# Antibody variants against a PC4 domain protein

The target is a transcriptional coactivator p15 (PC4) C-terminal domain-containing protein from Nitrospira: MAPQDKKPKPVTTLRCSGIKASIWKNEGMNGPFYNVTVTRSYKGQDGVWKNSESFGLADLEALLVVAQQAKLWVTERSER

The starting antibody Fv is: VH: QVQLQESGPGLVKPSETLSLTCTVSGFDEDDSYYHWVRQAPGKGLEWLGVILDSGKTFYNTPFTSRLTISVDTSKNQFSLKLSSVTAADTAVYYCARRDPDFNIHWGQGTLVTVSS VL: EIVLTQSPDFQSVTPKEKVTITCRASQSSKLALHWYQQKPDQSPKLLIKHGSYRASGIPSRFSGSGSGTDFTLTINSLEAEDAATYYCQQFYNERWTFGQGTKLEIK

In silico complex, binder last:
Amino acid sequence: MAPQDKKPKPVTTLRCSGIKASIWKNEGMNGPFYNVTVTRSYKGQDGVWKNSESFGLADLEALLVVAQQAKLWVTERSER
Amino acid sequence: QVQLQESGPGLVKPSETLSLTCTVSGFDEDDSYYHWVRQAPGKGLEWLGVILDSGKTFYNTPFTSRLTISVDTSKNQFSLKLSSVTAADTAVYYCARRDPDFNIHWGQGTLVTVSS
Amino acid sequence: EIVLTQSPDFQSVTPKEKVTITCRASQSSKLALHWYQQKPDQSPKLLIKHGSYRASGIPSRFSGSGSGTDFTLTINSLEAEDAATYYCQQFYNERWTFGQGTKLEIK
Repeated sequence: MAPQDKKPKPVTTLRCSGIKASIWKNEGMNGPFYNVTVTRSYKGQDGVWKNSESFGLADLEALLVVAQQAKLWVTERSER
Repeated sequence: QVQLQESGPGLVKPSETLSLTCTVSGFDEDDSYYHWVRQAPGKGLEWLGVILDSGKTFYNTPFTSRLTISVDTSKNQFSLKLSSVTAADTAVYYCARRDPDFNIHWGQGTLVTVSS
Repeated sequence: EIVLTQSPDFQSVTPKEKVTITCRASQSSKLALHWYQQKPDQSPKLLIKHGSYRASGIPSRFSGSGSGTDFTLTINSLEAEDAATYYCQQFYNERWTFGQGTKLEIK
């Protein structure tokens, strides 16, 4: 018997220079709300893509870009 | 490699509807937003509107009463209809695709002339 | 609504000179903006994303800087092939706005 897993996935992703913002939709008491996760993706020496939550100076500018874009995305879908 | 190609009549009579189609190929995900932009002869770029991957549309304010953008996902096409055209609508019309990396892929553009 | 105002509208330039084009947004934007090059009878070509990130294949003589309302495109050593019209572009809530364009010609 093989269990079936349904891996949750983000409703969208936004990328800048190896920095990725993933946007997740959740259901709350007052309707849907969104959460954002941000990672730096890089290819390790073994050729495998990995994620880090550590950011150098150049990464911080890209982090600001994706965070601002994610904020705009969520804002537009949350306005009444 | 993503490619966009505009198609439609190059000549439209005043008061009629301008209708264009953009065919998109060479992409592997549909997380992108599809835009129409035009450029009158000798003038700058003018954004017309966008259709999102959800099907939601946003139109530039001067065009909200005349513009319809739609998508046919079975044909990888999106379309522009601009009603009640005048000579002021003579322009090169571009389709453009913005992907999640914020790259912009442009069609070659097609000239539409509004003349009697 | 955001209005982008470029300066100058037109500039006649000499090869190998440094050229600076500015773009001012009418509101303090939360976004860096994009820069495009357009040659006659061609589609716009993306040069700079988000104020400072060169698009793939763009020569290093092109650079972008700025934040808030004031953005600059710099061509550090102009080449003859850089004669074109340059546009800044910003998007906000999925809507695009273009500057009016800056035409560069070779002296």

The site combines a target strand carrying Leu14, Arg15 and Cys16 with a helical stretch from Glu61 to Arg77. Residues are numbered sequentially along each chain, not by an antibody convention. Structures and outcomes alike are computed, so every verdict is a prediction rather than an assay result. Each round mutates the best design so far, called the template, and is compared with it.

## CDR-H3 and the surrounding loops

Q: In round 1, what do heavy D101Y and light Y53W do?

A: The pair underperforms in silico. In the template, heavy Asp101 forms a salt bridge with target Arg15, while light Tyr53 lies against target Cys16, Ser17, Glu61 and Ala62 and hydrogen-bonds to the Ala62 backbone. The mutations remove both the charge and the hydroxyl. Either loss could matter, but the variant cannot be placed reliably on the target, so its contacts are unknown.

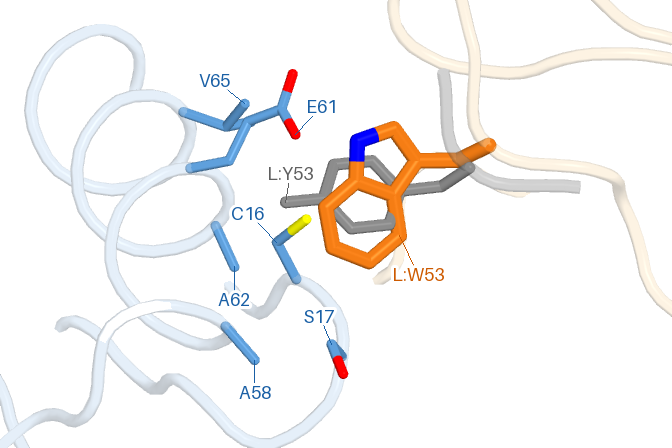
Light Y53W is shown near target Cys16, Ser17, Glu61 and Ala62, with the old side chain gray, the new one orange and target residues blue. Here and below, any dashes link polar atoms that lie close in one sampled model; the text goes by what most predictions agree on, which may be fewer bonds.

Q: How do light L31T and Y92W fare in round 2?

A: They perform about level with the template, which stays. Light Leu31 and Tyr92 both rest on target Leu72. Thr31 only grazes target Gln68, Gln69 and Leu72, and Trp92 makes no lasting contact, suggesting that this packing has some slack.

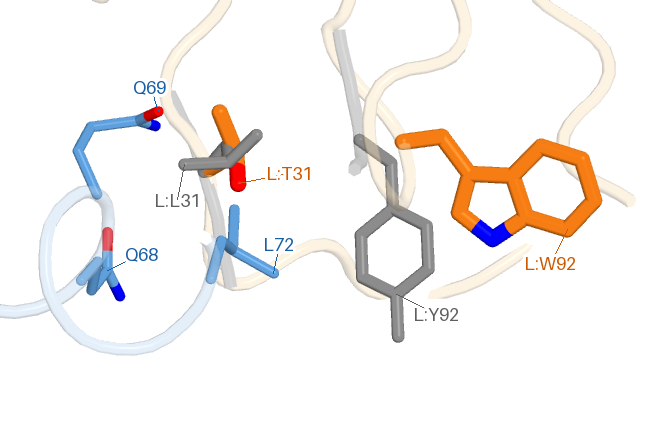
Light L31T and Y92W appear with target Gln68, Gln69 and Leu72.

Q: What follows from heavy D101G and light S29G in round 3?

A: This variant underperforms in silico, and its position on the target is uncertain. Light Ser29 has no steady contact to lose, so the likelier cost is the heavy Asp101 salt bridge to target Arg15. Two new glycines may also loosen the loops.

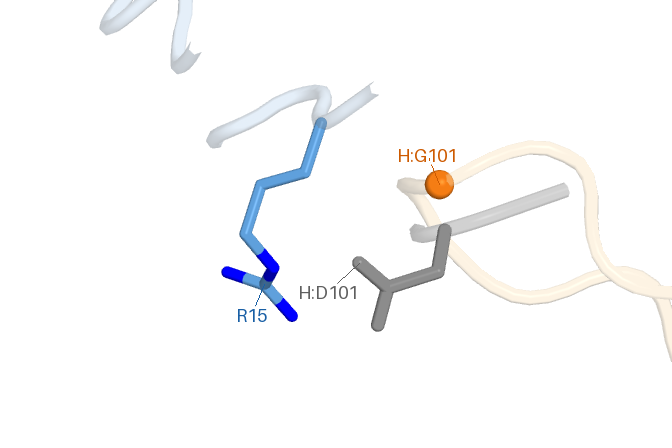
Heavy D101G is overlaid on the template's pose beside target Arg15.

Q: Round 4 tries heavy K56E with light S29R. What happens?

A: In silico, the combination underperforms. Heavy Lys56 in CDR-H2 just reaches target Glu76, so a glutamate there might be repelled. With no dependable model of the complex, an effect of the bulky light Arg29 cannot be excluded.

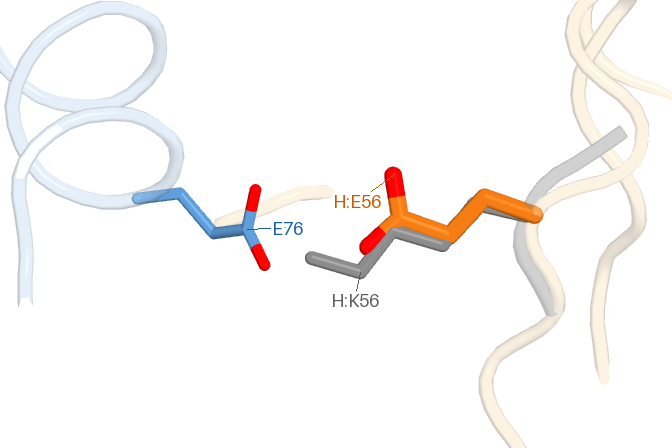
Heavy K56E is overlaid on the template's pose beside target Glu76.

Q: What does heavy F102R do alone in round 5?

A: It underperforms in silico. Heavy Phe102 sits against target Leu14 and Gln69, spanning strand and helix. The arginine's contacts are unresolved, but a flexible, charged side chain is probably a poor substitute for a hydrophobic ring there.

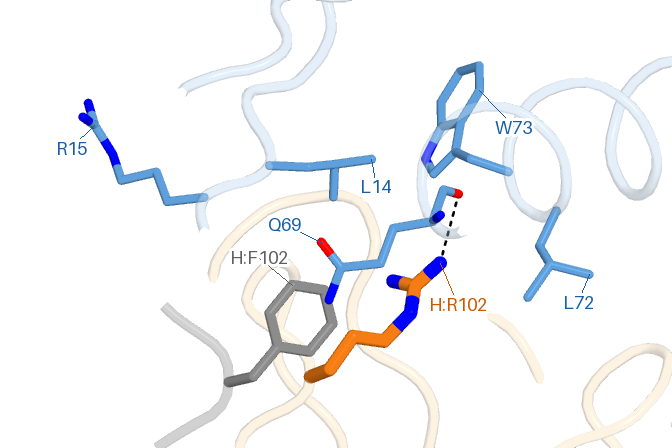
Heavy F102R is shown among target Leu14, Arg15, Gln69, Leu72 and Trp73.

## The light chain and the target helix

Q: How does round 6 turn out, with light K30L and A55E?

A: The variant underperforms in silico and has no clear placement. Light Lys30 lies against target Gln68 and makes a backbone hydrogen bond to it, whereas light Ala55 has no stable contact. Leucine may suit that polar neighbor less well, though the added charge at 55 could also contribute.

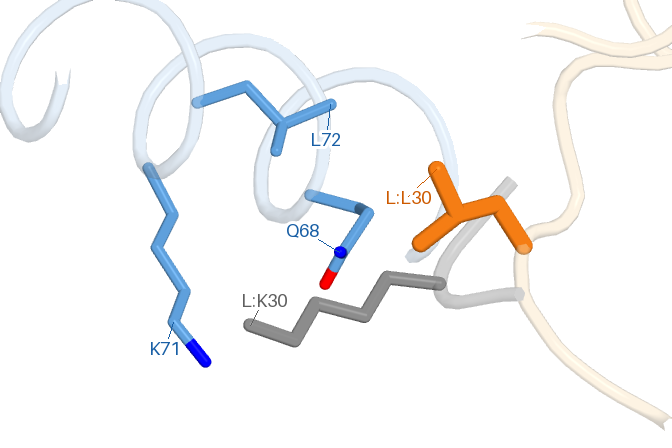
Light K30L appears with target Gln68, Lys71 and Leu72.

Q: What is the effect of light Y53V in round 7?

A: Valine underperforms tyrosine in silico, leaving the complex poorly defined. It probably cannot span the target patch from Cys16 to Ala62, and it has no hydroxyl for the Ala62 backbone. Tryptophan in round 1 also lacks that group.

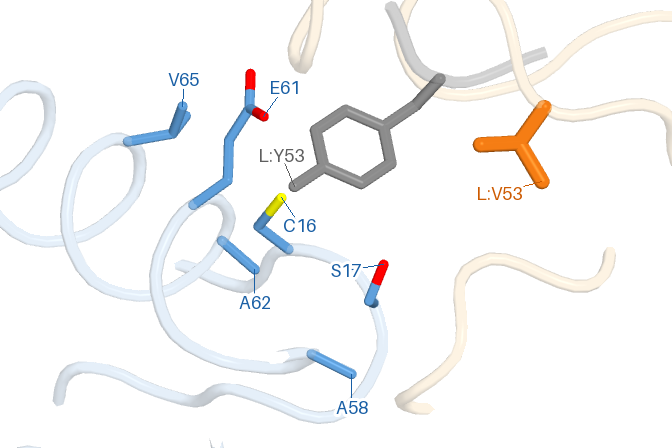
Light Y53V is shown near target Cys16, Ser17, Glu61 and Ala62.

Q: Round 8 pairs heavy Y33K with light L31F. What is the result?

A: Together they underperform in silico. The template's heavy Tyr33 hydrogen-bonds to target Trp73, and light Leu31 touches target Leu72. Lysine might be repelled by target Arg77, or phenylalanine might crowd the helix, but the modelled complex is too uncertain to say.

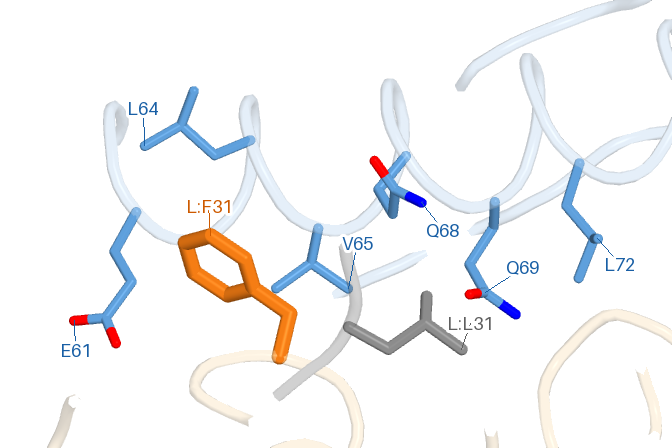
Light L31F appears with target Leu64, Val65, Gln68, Gln69 and Leu72.

Q: What about heavy K56S with light F91Y in round 9?

A: This pair underperforms in silico, with no trustworthy placement. Light Phe91 rests on target Gln69, where an added hydroxyl may not fit. Serine also removes the positive charge near target Glu76, a loss shared with round 4.

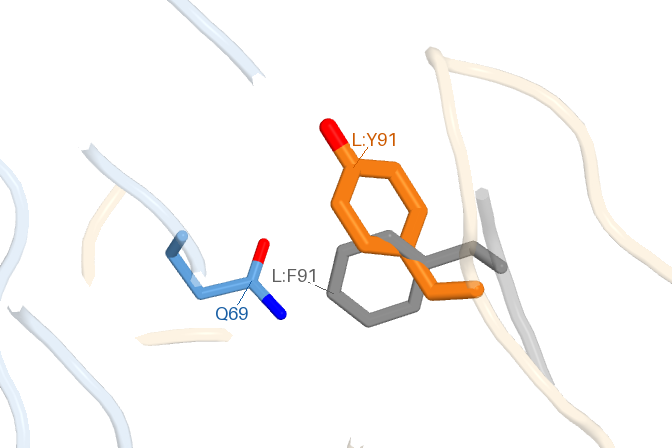
Light F91Y is overlaid on the template's pose beside target Gln69.

## CDR-H3 and the target strand

Q: How do heavy D101N and F102L fare in round 10?

A: Although conservative, they underperform in silico. Asparagine keeps aspartate's shape but cannot form a salt bridge with target Arg15. Leucine stays hydrophobic but offers target Leu14 and Gln69 less surface. Either could explain the result, and the new contacts are uncertain.

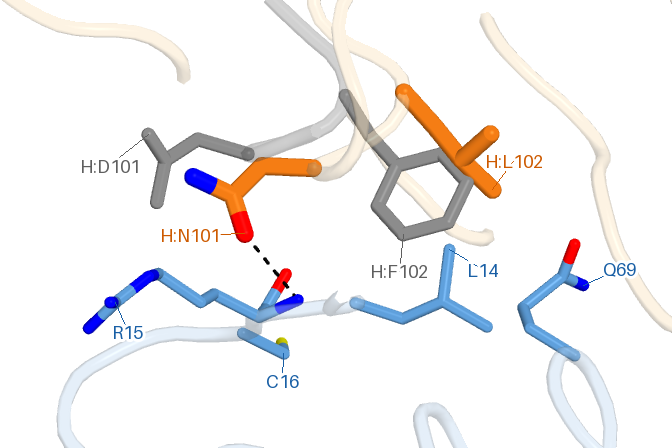
Heavy D101N and F102L appear with target Leu14, Arg15, Cys16 and Gln69.

Q: What comes of heavy F102S and light Y53L in round 11?

A: The design underperforms in silico and cannot be positioned with confidence. It gives up one ring against target Leu14 and another against target Cys16. Since rounds 5 and 7 show that each position is sensitive alone, both losses plausibly contribute.

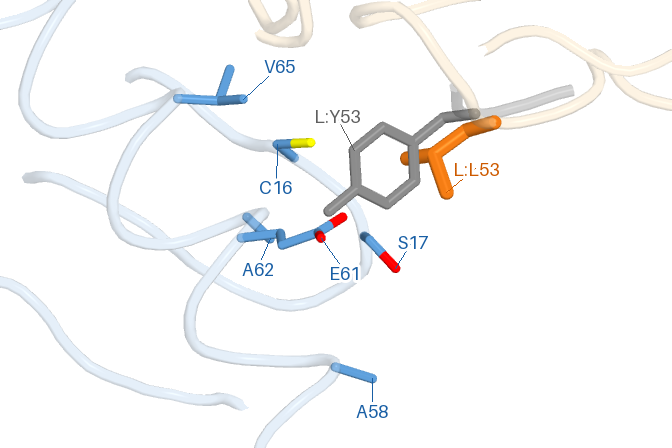
Light Y53L is overlaid on the template's pose near target Cys16, Ser17, Glu61 and Ala62.

Q: Round 12 introduces heavy D101L and light K30I. How do they compare?

A: They underperform in silico, so the starting design remains the template. Hydrophobic side chains replace the charged partners of target Arg15 and Gln68, and no reliable arrangement emerges. Every replacement of heavy Asp101 loses ground, which suggests that its charge matters, though each comes with a second mutation.

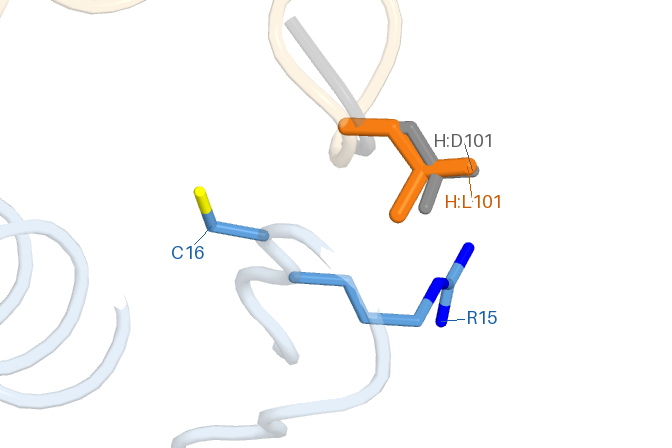
Heavy D101L is overlaid on the template's pose beside target Arg15 and Cys16.

## The helix end and the neighboring strand

Q: What does heavy Y33V do in round 13?

A: It outperforms the template in silico by a wide margin and takes its place. The hydrogen bond from heavy Tyr33 to target Trp73 disappears, and Val33 merely brushes target Arg77. Elsewhere, heavy Asp31 gains packing and a hydrogen bond with target Thr12, and heavy Asp53 gains a salt bridge with target Arg77. The smaller side chain in CDR-H1 seems to let its neighbors reach the target.

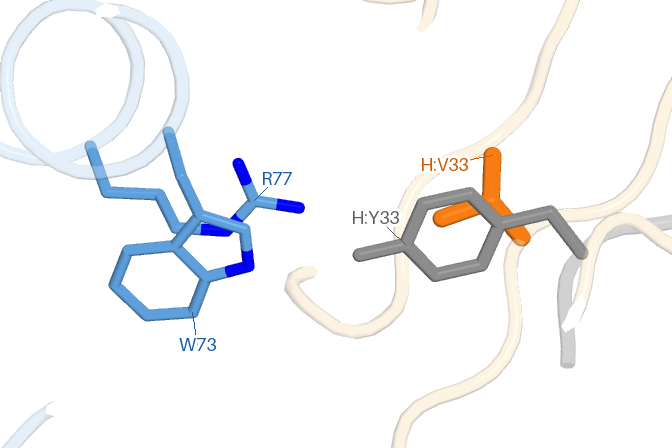
Heavy Y33V is shown with target Trp73 and Arg77.

Q: What happens when round 14 adds heavy D53E and P100Q?

A: The pair outperforms in silico and is carried forward. Heavy Glu53 keeps the salt bridge to target Arg77. Heavy Gln100 preserves the backbone hydrogen bond with target Arg15, while trading proline's packing on target Leu14 for packing on Thr13 and hydrogen bonds to Thr13 and Arg15. Either these bonds or glutamate's longer reach could account for the gain.

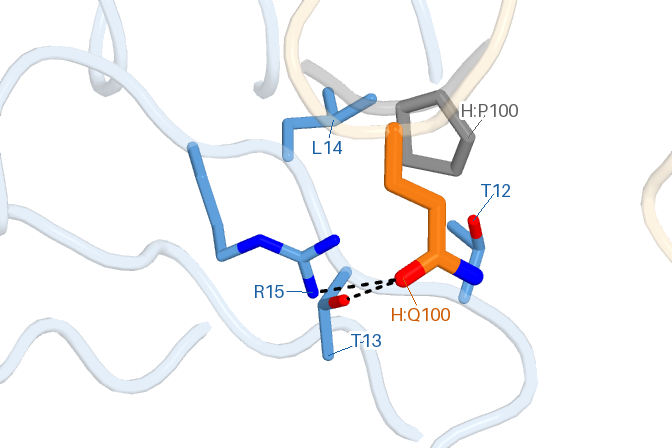
Heavy P100Q appears with target Thr12, Thr13, Leu14 and Arg15.

Q: How does heavy V33Y fare on this template in round 15?

A: It underperforms heavily in silico, so Val33 stays. Tyrosine hydrogen-bonds to target Trp73 and Arg77, where valine makes hardly any contact. However, light Asn93 loses its packing on target Leu72, and light Arg95 loses its salt bridge to target Glu76. As round 13 also suggests, the ring's bulk may cost more elsewhere than its own bonds provide.

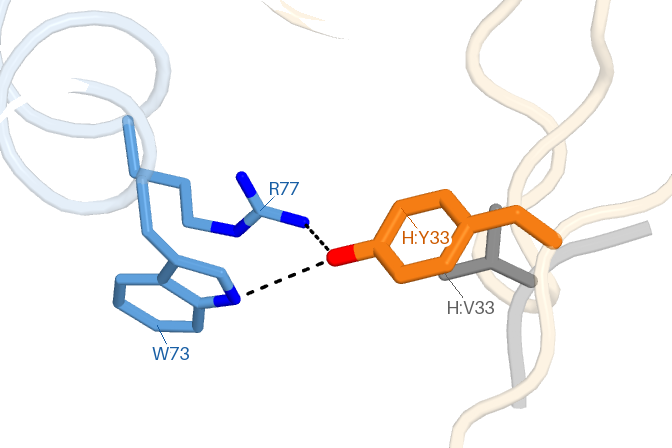
Heavy V33Y is shown with target Trp73 and Arg77.

Q: Round 16 combines heavy Q100P with light N93G. What is the outcome?

A: This variant outperforms in silico and becomes the template. Heavy Pro100 gives up glutamine's side-chain contacts but keeps the backbone bond to target Arg15. Light Asn93 lies against target Leu72 and Glu76 and hydrogen-bonds to the latter, whereas Gly93 only skims them.

Light Glu94 gains a backbone hydrogen bond to target Glu76, despite their like charges, and heavy Leu52 meets target Arg77. Lost are the salt bridge from heavy Lys56 to target Glu76 and the packing of light Leu31 and Tyr53 on target Leu72 and Ala62, respectively. Glycine may let CDR-L3 settle differently, but neither mutation is isolated, and these mixed changes do not fully explain the gain.

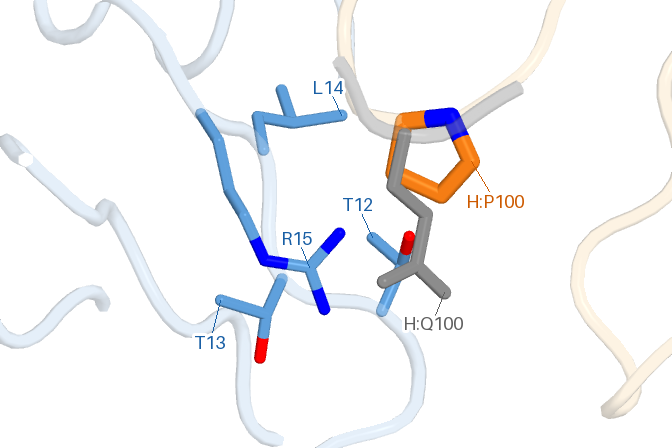
Heavy Q100P appears with target Thr12, Thr13, Leu14 and Arg15.

## The whole interface

The best design carries heavy Y33V, heavy D53E and light N93G, and far outperforms the start in silico, with a confidently predicted interface: VH: QVQLQESGPGLVKPSETLSLTCTVSGFDEDDSVYHWVRQAPGKGLEWLGVILESGKTFYNTPFTSRLTISVDTSKNQFSLKLSSVTAADTAVYYCARRDPDFNIHWGQGTLVTVSS VL: EIVLTQSPDFQSVTPKEKVTITCRASQSSKLALHWYQQKPDQSPKLLIKHGSYRASGIPSRFSGSGSGTDFTLTINSLEAEDAATYYCQQFYGERWTFGQGTKLEIK

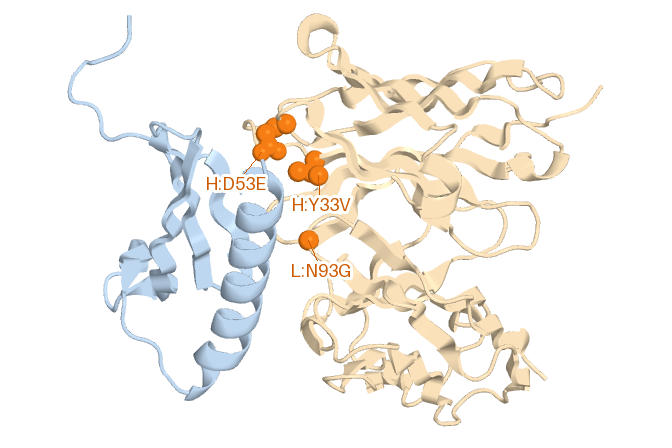
The final complex shows the target in pale blue, the binder in pale orange and side chains that differ from the start as orange spheres.

Along the strand, the predictions favor a backbone hydrogen bond from heavy position 100 to target Arg15, an aspartate at heavy 101 for that arginine's charge, and a phenylalanine at heavy 102 between target Leu14 and Gln69. They also favor tyrosine at light 53, over target Cys16 and Ser17.

At the helix end, the clearest preference is for compact valine over tyrosine at heavy 33. In the best model, heavy Asp31 reaches target Thr12, an acidic side chain at heavy 53 pairs with target Arg77, and light Arg95 and the light Glu94 backbone hold target Glu76. Glycine at light 93 suits this arrangement, though its individual contribution is unknown.

The predictions argue against removing the charge at heavy 101, replacing the rings at heavy 102 or light 53, or keeping a bulky tyrosine at heavy 33 simply because it makes hydrogen bonds.